Mutating a minibinder against nucleoid-associated protein HY679_04980

The target is nucleoid-associated protein HY679_04980 from Chloroflexota, possibly a single domain of it.

Target sequence: MARGRGPRMPGNPGGGGGNLMAKLAKAQEEMAKTQEALAHERVQVSAGGGAVTVVISGAQRVQSVTVSPELLASGDAEMVGDILVAAINEAIEKSQILAAERLQAVTGGLGLPGM

Starting binder: SVLDSMTPEMRGMNFIYQYADRLFERLRRKFEREGDAEKAAIYERFIEINRAHLRALWELAAQ

Backbone model:
Amino acid sequence: MARGRGPRMPGNPGGGGGNLMAKLAKAQEEMAKTQEALAHERVQVSAGGGAVTVVISGAQRVQSVTVSPELLASGDAEMVGDILVAAINEAIEKSQILAAERLQAVTGGLGLPGM
Amino acid sequence: SVLDSMTPEMRGMNFIYQYADRLFERLRRKFEREGDAEKAAIYERFIEINRAHLRALWELAAQ
Repeated sequence: MARGRGPRMPGNPGGGGGNLMAKLAKAQEEMAKTQEALAHERVQVSAGGGAVTVVISGAQRVQSVTVSPELLASGDAEMVGDILVAAINEAIEKSQILAAERLQAVTGGLGLPGM
Repeated sequence: SVLDSMTPEMRGMNFIYQYADRLFERLRRKFEREGDAEKAAIYERFIEINRAHLRALWELAAQ
């Protein structure tokens, strides 16, 4: 069996580094676009049989909270507060899941070697 | 520090990958607590991919 030590491969100086930087710049652009798009996506959550509705963005920014006239007329402030907490916490969680799904799609598609 | 050797674009990527790491880790823990091993494994895989991107970015910054 012949010894397997060969000379260093010439002819690829720096080319791989430039390609990797271009892929990183592309990835930054795609993730920035994703974060911008998330700020405009809306998730709607309802609780208390529809008595409370929360609209939240994909960036975890609450856009609106609607309380039904029937719930307000109940006079039960503690019940209103409990339903609000439930609706808002669910909205935050759904917004986080949406954001994670969008970021997964971008990071999974980058194709960076060894990453 | 490695951050001092980063370009503004590299610092932006570092911020985004670290934000993604915290979000995926939060969701992995949530699904583990809920007993949803399949979803927890999905986020664990994305944590691994995301951290590989961070390591590659930091290696570039260290050149």

All structures and binding outcomes here are computed predictions, with no measured affinities behind them.

Design 1. His53Arg replaces a histidine in the binder's second helix that packs against target Thr107, Leu110, Leu112 and Met115. Predicted affinity is essentially unchanged, and the starting design remains the running best. The variant cannot be placed reliably on the target, so the arginine's contacts are unknown.

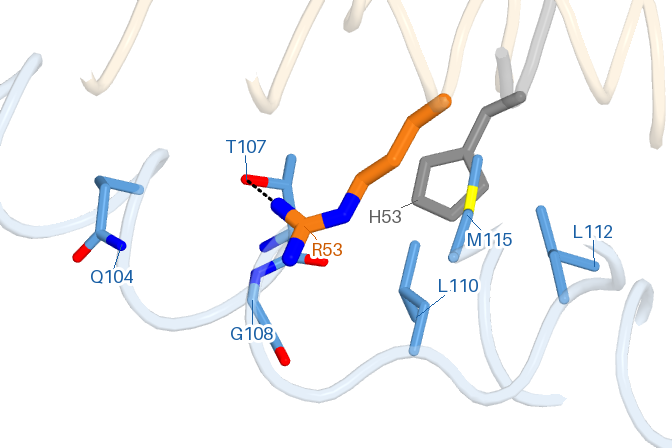
His53Arg near target Thr107, Leu110, Leu112 and Met115, with the old side chain gray, the new one orange and target residues blue. Dashes in these pictures mark polar contacts in a single prediction; the text counts only contacts that most of the models share.

Design 2. Phe24Leu changes a first-helix ring that rests on target Ala100, Leu103 and Gln104. The mutation is expected to reduce affinity and is dropped. No dependable pose emerges, but leucine may be too small to cover this stretch of target helix.

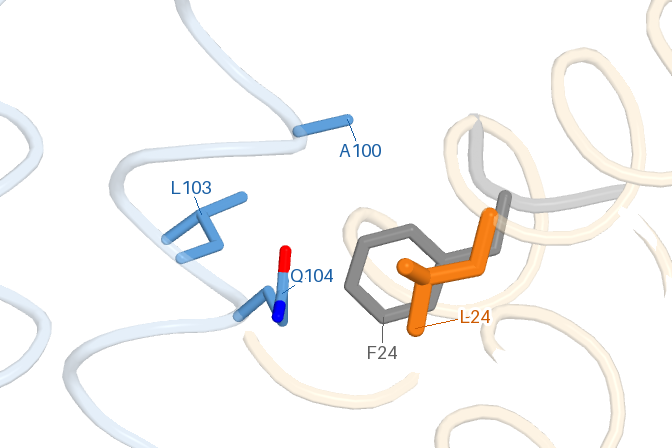
Phe24Leu with target Ala100, Leu103 and Gln104.

Design 3. Lys30Arg exchanges one positive side chain for another in the first helix, where the lysine lies against target Glu93. Computed binding holds steady, and Lys30 stays. The pose is uncertain, though keeping the charge beside an acidic residue plausibly makes this a mild change.

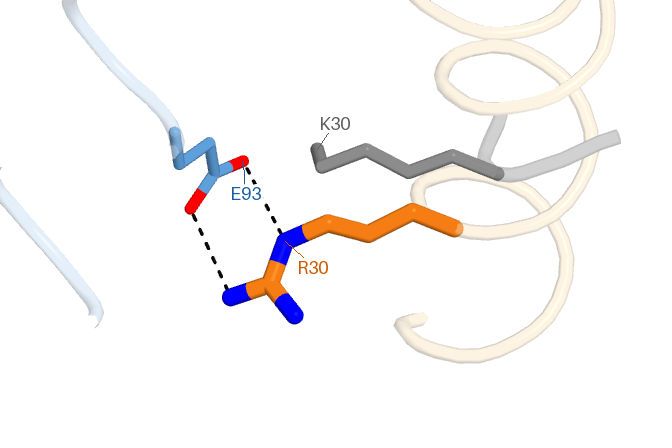
Lys30Arg beside target Glu93.

Design 4. Ile16Met alters the first helix where it touches target Met31. Predicted affinity barely moves, so the running best stands. Without a trustworthy model of the complex, it is unclear whether the more flexible methionine keeps that contact.

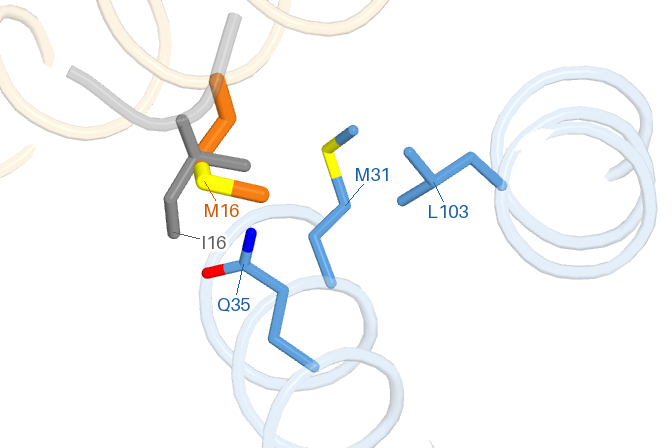
Ile16Met with target Met31, Gln35 and Leu103.

Design 5. Glu9Thr replaces an acidic residue early in the first helix that only grazes target Gln28. Computed binding goes up sharply, and this becomes the running best. Thr9 packs against target Leu24 and Gln28, and binder Ala56 now meets target Leu112. A short, uncharged side chain with a methyl group probably suits the leucine better than a carboxylate does. The predicted gain comes even though binder Glu34 now lies close to the like-charged target Glu93.

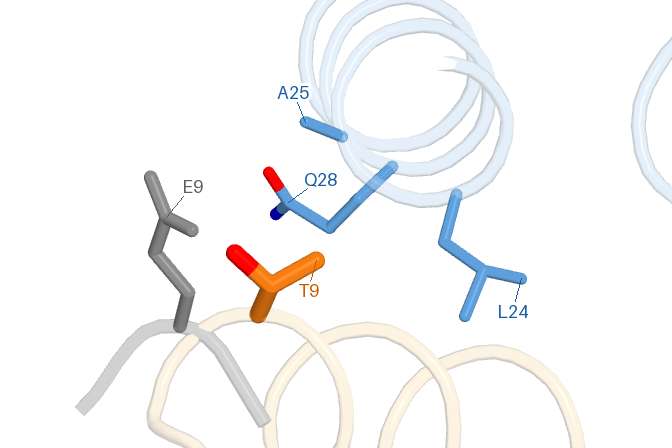
Glu9Thr with target Leu24, Ala25 and Gln28.

Design 6. Tyr17Asn and Asn50Leu come together. Binder Tyr17 packs on target Met31 and Thr107, while Asn50, in the second helix, just brushes that threonine. The pair is predicted to impair binding severely and is discarded. There is no reliable pose. Losing the tyrosine's nonpolar bulk may be costly, but the effects of the two mutations cannot be separated.

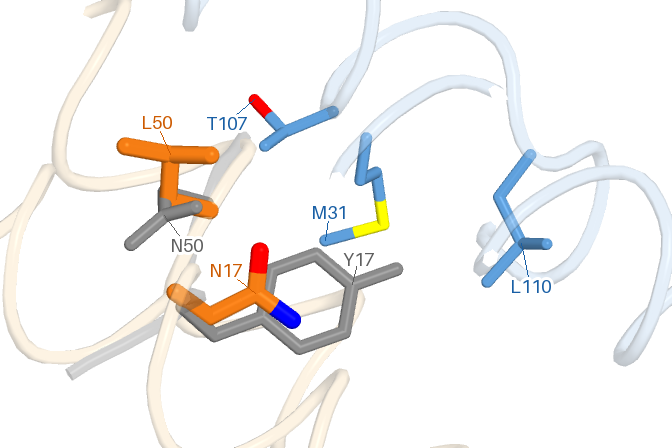
Tyr17Asn and Asn50Leu, overlaid on the earlier design's pose, with target Met31, Thr107 and Leu110.

Design 7. Met13Ile changes a first-helix residue lying against target Leu24, Gln28 and Met31. Predicted affinity increases, and the mutation joins Thr9 in the running best. Ile13 keeps the same partners, with the changes appearing elsewhere. Binder Tyr17 gains a hydrogen bond to the target Thr107 backbone as binder His53 loses one. Tyr17 also reaches target Leu110 and binder Leu57 meets target Leu112, while binder Leu60 leaves target Leu24. The stiffer, branched isoleucine may seat the helices a little differently against the target's loop.

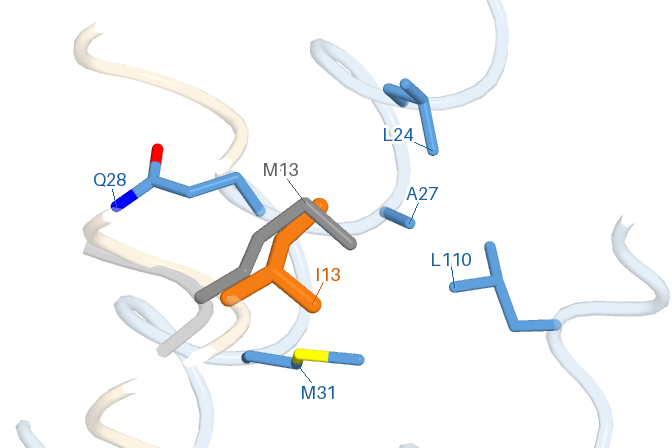
Met13Ile with target Leu24, Gln28, Met31 and Leu110.

Design 8. Tyr19Asn removes a first-helix ring that covers target Leu103. Computed binding goes down steeply, and Tyr19 is retained. The complex is too uncertain to read contacts from, but a short, polar amide is probably a poor substitute for an aromatic face against leucine.

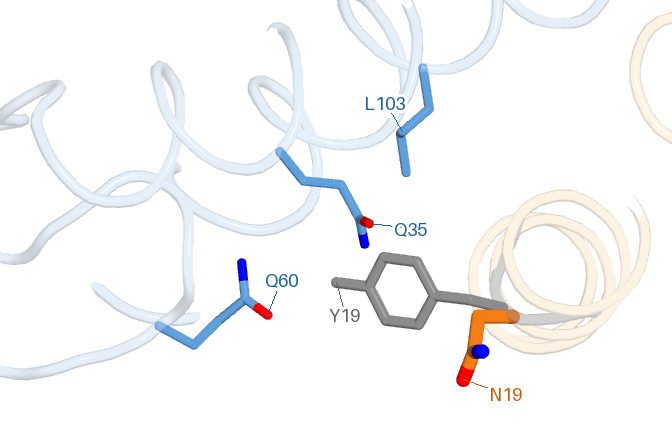
Tyr19Asn, superimposed on the earlier design's pose, with target Gln35, Gln60 and Leu103.

Design 9. Ile16Phe enlarges a binder residue that now contacts target Met31 and Gln35. No real change in affinity is expected, and Ile16 stays. The ring keeps those contacts and extends to target Leu103 and Val106. However, binder Tyr17 loses its hydrogen bond to target Thr107 and its packing on Leu110, and binder Leu57 parts from target Leu112. The gains and losses may cancel.

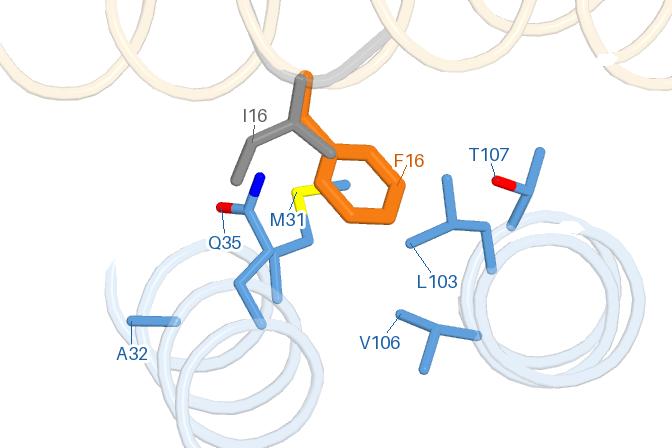
Ile16Phe with target Met31, Gln35, Leu103 and Val106.

Design 10. Phe24Tyr and Glu34Arg both fall in the first helix. Binder Phe24 packs against target Ala100 and Gln104, and Glu34 sits near target Glu93. Together they are expected to enhance affinity, and both enter the running best. Tyr24 stays on Ala100 and hydrogen-bonds to the Gln104 backbone. Arg34 forms a salt bridge with Glu93, turning a likely repulsion into an attraction, and binder Lys30 gains a hydrogen bond to target Gln96. Both mutations make chemical sense, but neither is tested alone.

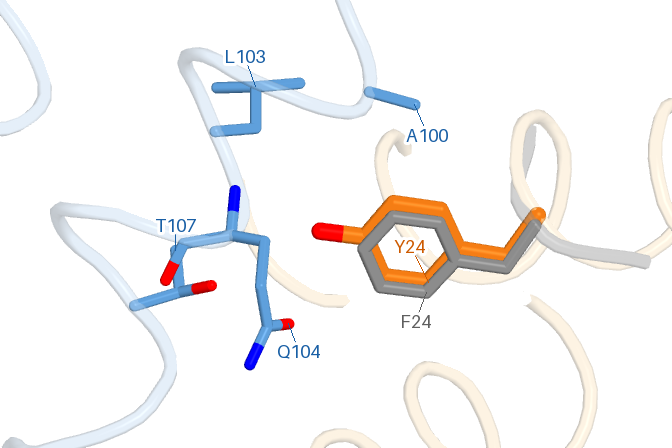
Phe24Tyr with target Ala100, Leu103, Gln104 and Thr107.

Design 11. Ala20His puts a ring in place of a first-helix methyl group that makes only glancing contact with target Leu103. Predicted affinity decreases greatly, so Ala20 is kept. No convincing pose is found. The alanine's light contact may conceal a tight space, with little room for a larger, polar side chain.

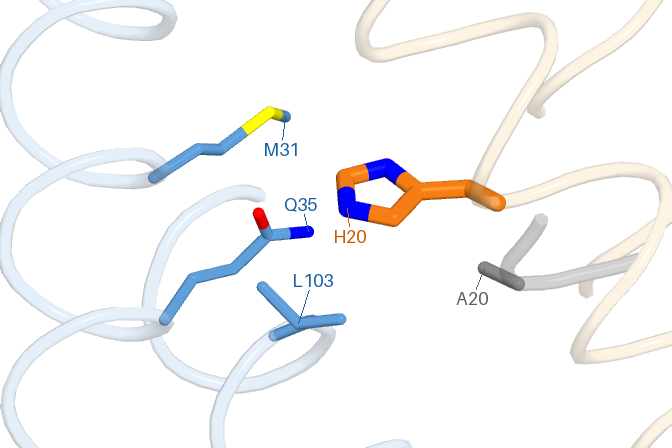
Ala20His with target Met31, Gln35 and Leu103.

Design 12. Leu60Phe changes the residue near the end of the second helix that rests on target Leu20. The mutation is predicted to impair binding heavily and is set aside. Phe60 still touches Leu20, while binder Ile49 loses contact with target Gly108. The ring might displace the helix, but these contacts hardly explain so large an effect.

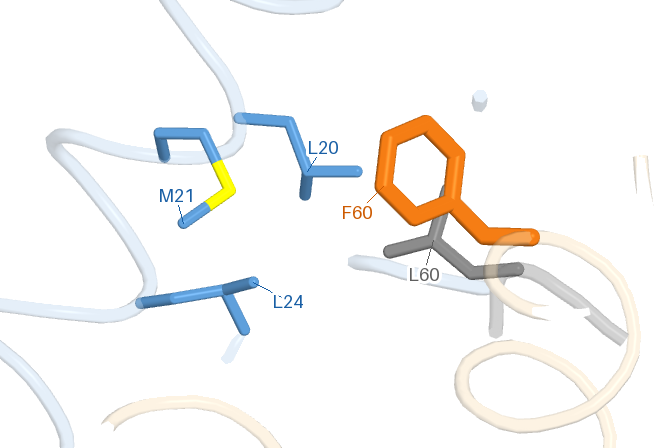
Leu60Phe with target Leu20, Met21 and Leu24.

Design 13. Leu57Tyr replaces a second-helix leucine that packs on Leu112 in the target's loop. Computed binding goes down by a wide margin, leaving the running best as it is. Tyr57 lies against target Met21 and Leu24 instead. Binder Thr9 loses target Leu24 and Gln28, and binder Ile13 loses target Met31. The bulky ring seems to push this target helix away from the binder's first helix.

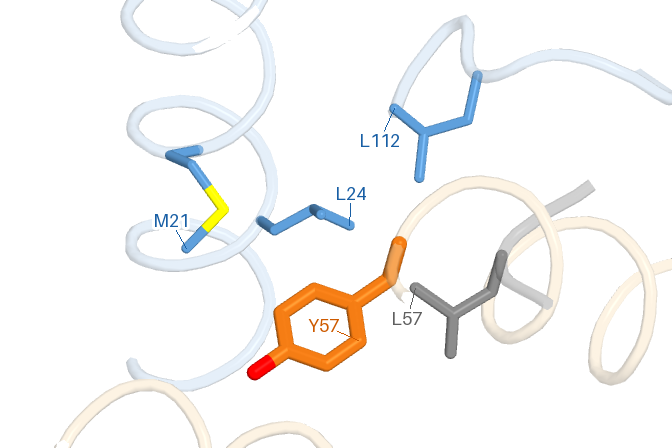
Leu57Tyr with target Met21, Leu24 and Leu112.

Design 14. Leu27Ala shortens a first-helix side chain that contacts target Gln96 and Ile97. Predicted affinity decreases, and Leu27 is retained. Ala27 scarcely reaches Ile97. Binder Lys30 and His53 lose hydrogen bonds to target Gln96 and the Leu110 backbone, respectively, and binder Ile49 leaves target Gly108. New contacts, including a salt bridge from binder Arg34 to target Glu90, apparently cannot make up for the lost packing and hydrogen bonds.

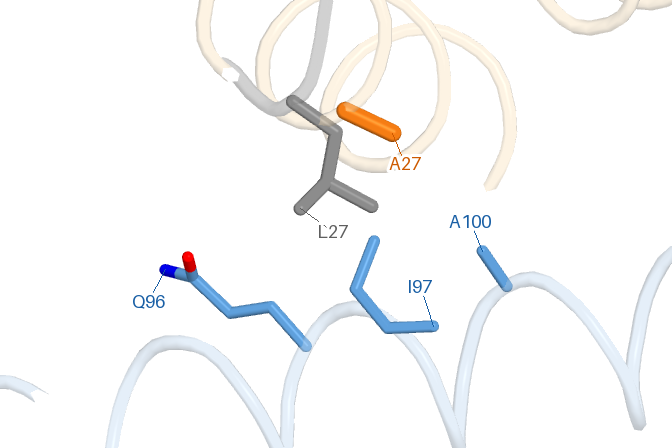
Leu27Ala with target Gln96, Ile97 and Ala100.

Design 15. Leu23Ile and Leu27Asn alter successive turns of the first helix. Binder Leu23 lies on target Gln96, Ala99 and Ala100, and Leu27 on Gln96 and Ile97. The combination is expected to reduce affinity drastically and is not kept. Its pose is unreliable. A polar residue facing Ile97 may be unfavorable, in keeping with design 14, though the altered branching at position 23 could also contribute.

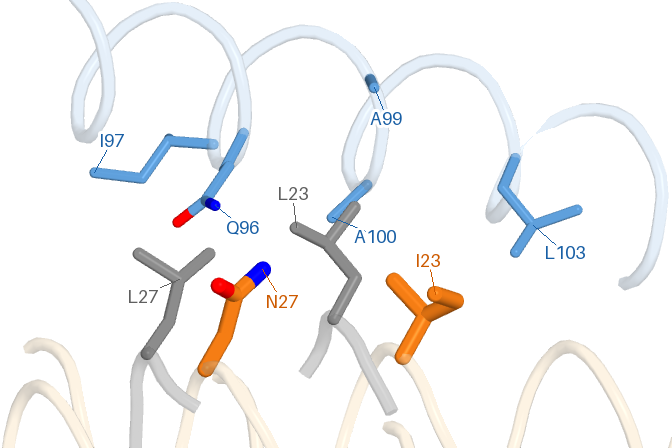
Leu23Ile and Leu27Asn with target Gln96, Ile97, Ala99 and Ala100.

Design 16. Leu57Ile swaps the binder leucine touching target Leu112 for its isomer. Computed binding goes down, and Leu57 stays. Ile57 still meets Leu112, and binder Ala52 gains contact with target Met115, but binder His53 loses its hydrogen bond to the target Leu110 backbone. Taken with the tyrosine result, this suggests that shape matters here as well as size.

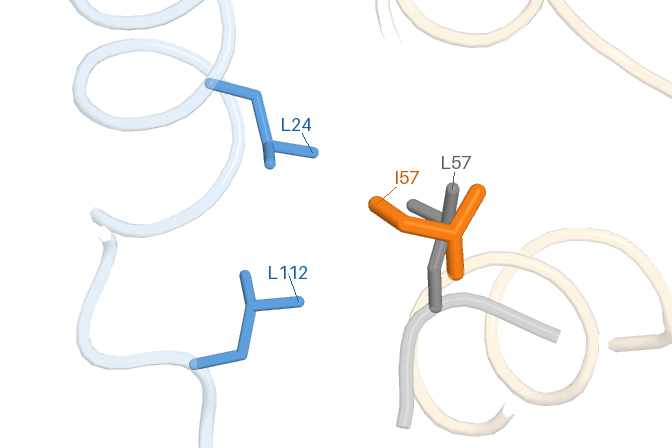
Leu57Ile with target Leu24 and Leu112.

Design 17. Tyr17Leu replaces the binder tyrosine that packs on target Met31 and Thr107 and hydrogen-bonds to the latter's backbone. Predicted affinity stays level, and the running best is unchanged. Leu17 keeps only the packing on Thr107. Binder His53 shifts its hydrogen bond from the backbone of target Leu110 to that of Thr107, and binder Ile16 gains target Gln35, while binder Ile49 and His53 both leave target Gly108. The tyrosine's hydrogen bond appears replaceable, perhaps because the histidine takes over.

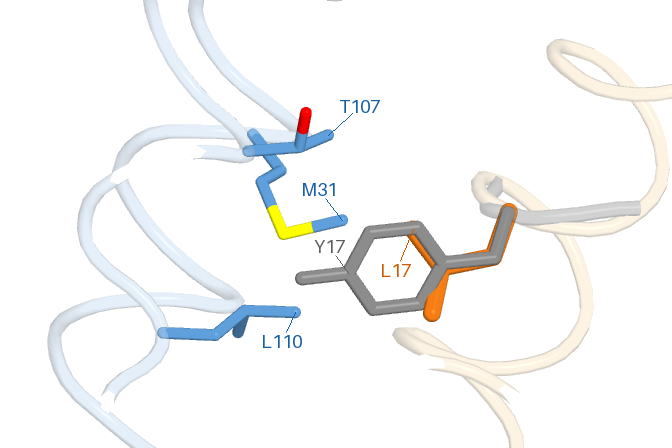
Tyr17Leu with target Met31, Thr107 and Leu110.

The best design overall is design 10, which carries Glu9Thr, Met13Ile, Phe24Tyr and Glu34Arg. Its interface is modelled with confidence, and its predicted affinity is far above that of the starting binder.

Final binder: SVLDSMTPTMRGINFIYQYADRLYERLRRKFERRGDAEKAAIYERFIEINRAHLRALWELAAQ

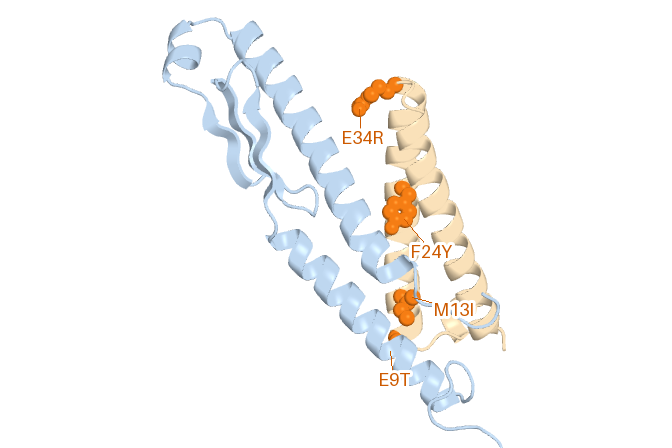
The final complex, with the target pale blue, the binder pale orange and side chains that differ from the start as orange spheres.

The predictions favor a largely nonpolar binder face with positive charge at one end. Against target Leu24, Gln28 and Met31, they prefer compact, branched, uncharged residues, Thr9 and Ile13. Along the target helix from Gln96 to Gln104, they favor aromatic rings at binder positions 19 and 24, a small residue at 20, and leucines at 23 and 27, though 23 is never varied alone. Binder Lys30 and Arg34 complement target Glu93, with the arginine's predicted benefit seen only alongside Tyr24. In the second helix, His53 and Leu57 hold the target loop around Leu110 and Leu112, and Leu60 covers target Leu20.

Binder positions 16 and 17 appear more forgiving, accepting the other sizable hydrophobic residues tried. The predictions argue against glutamate at 9, rings at 20, 57 or 60, isoleucine at 57, and smaller side chains at 19, 24 or 27.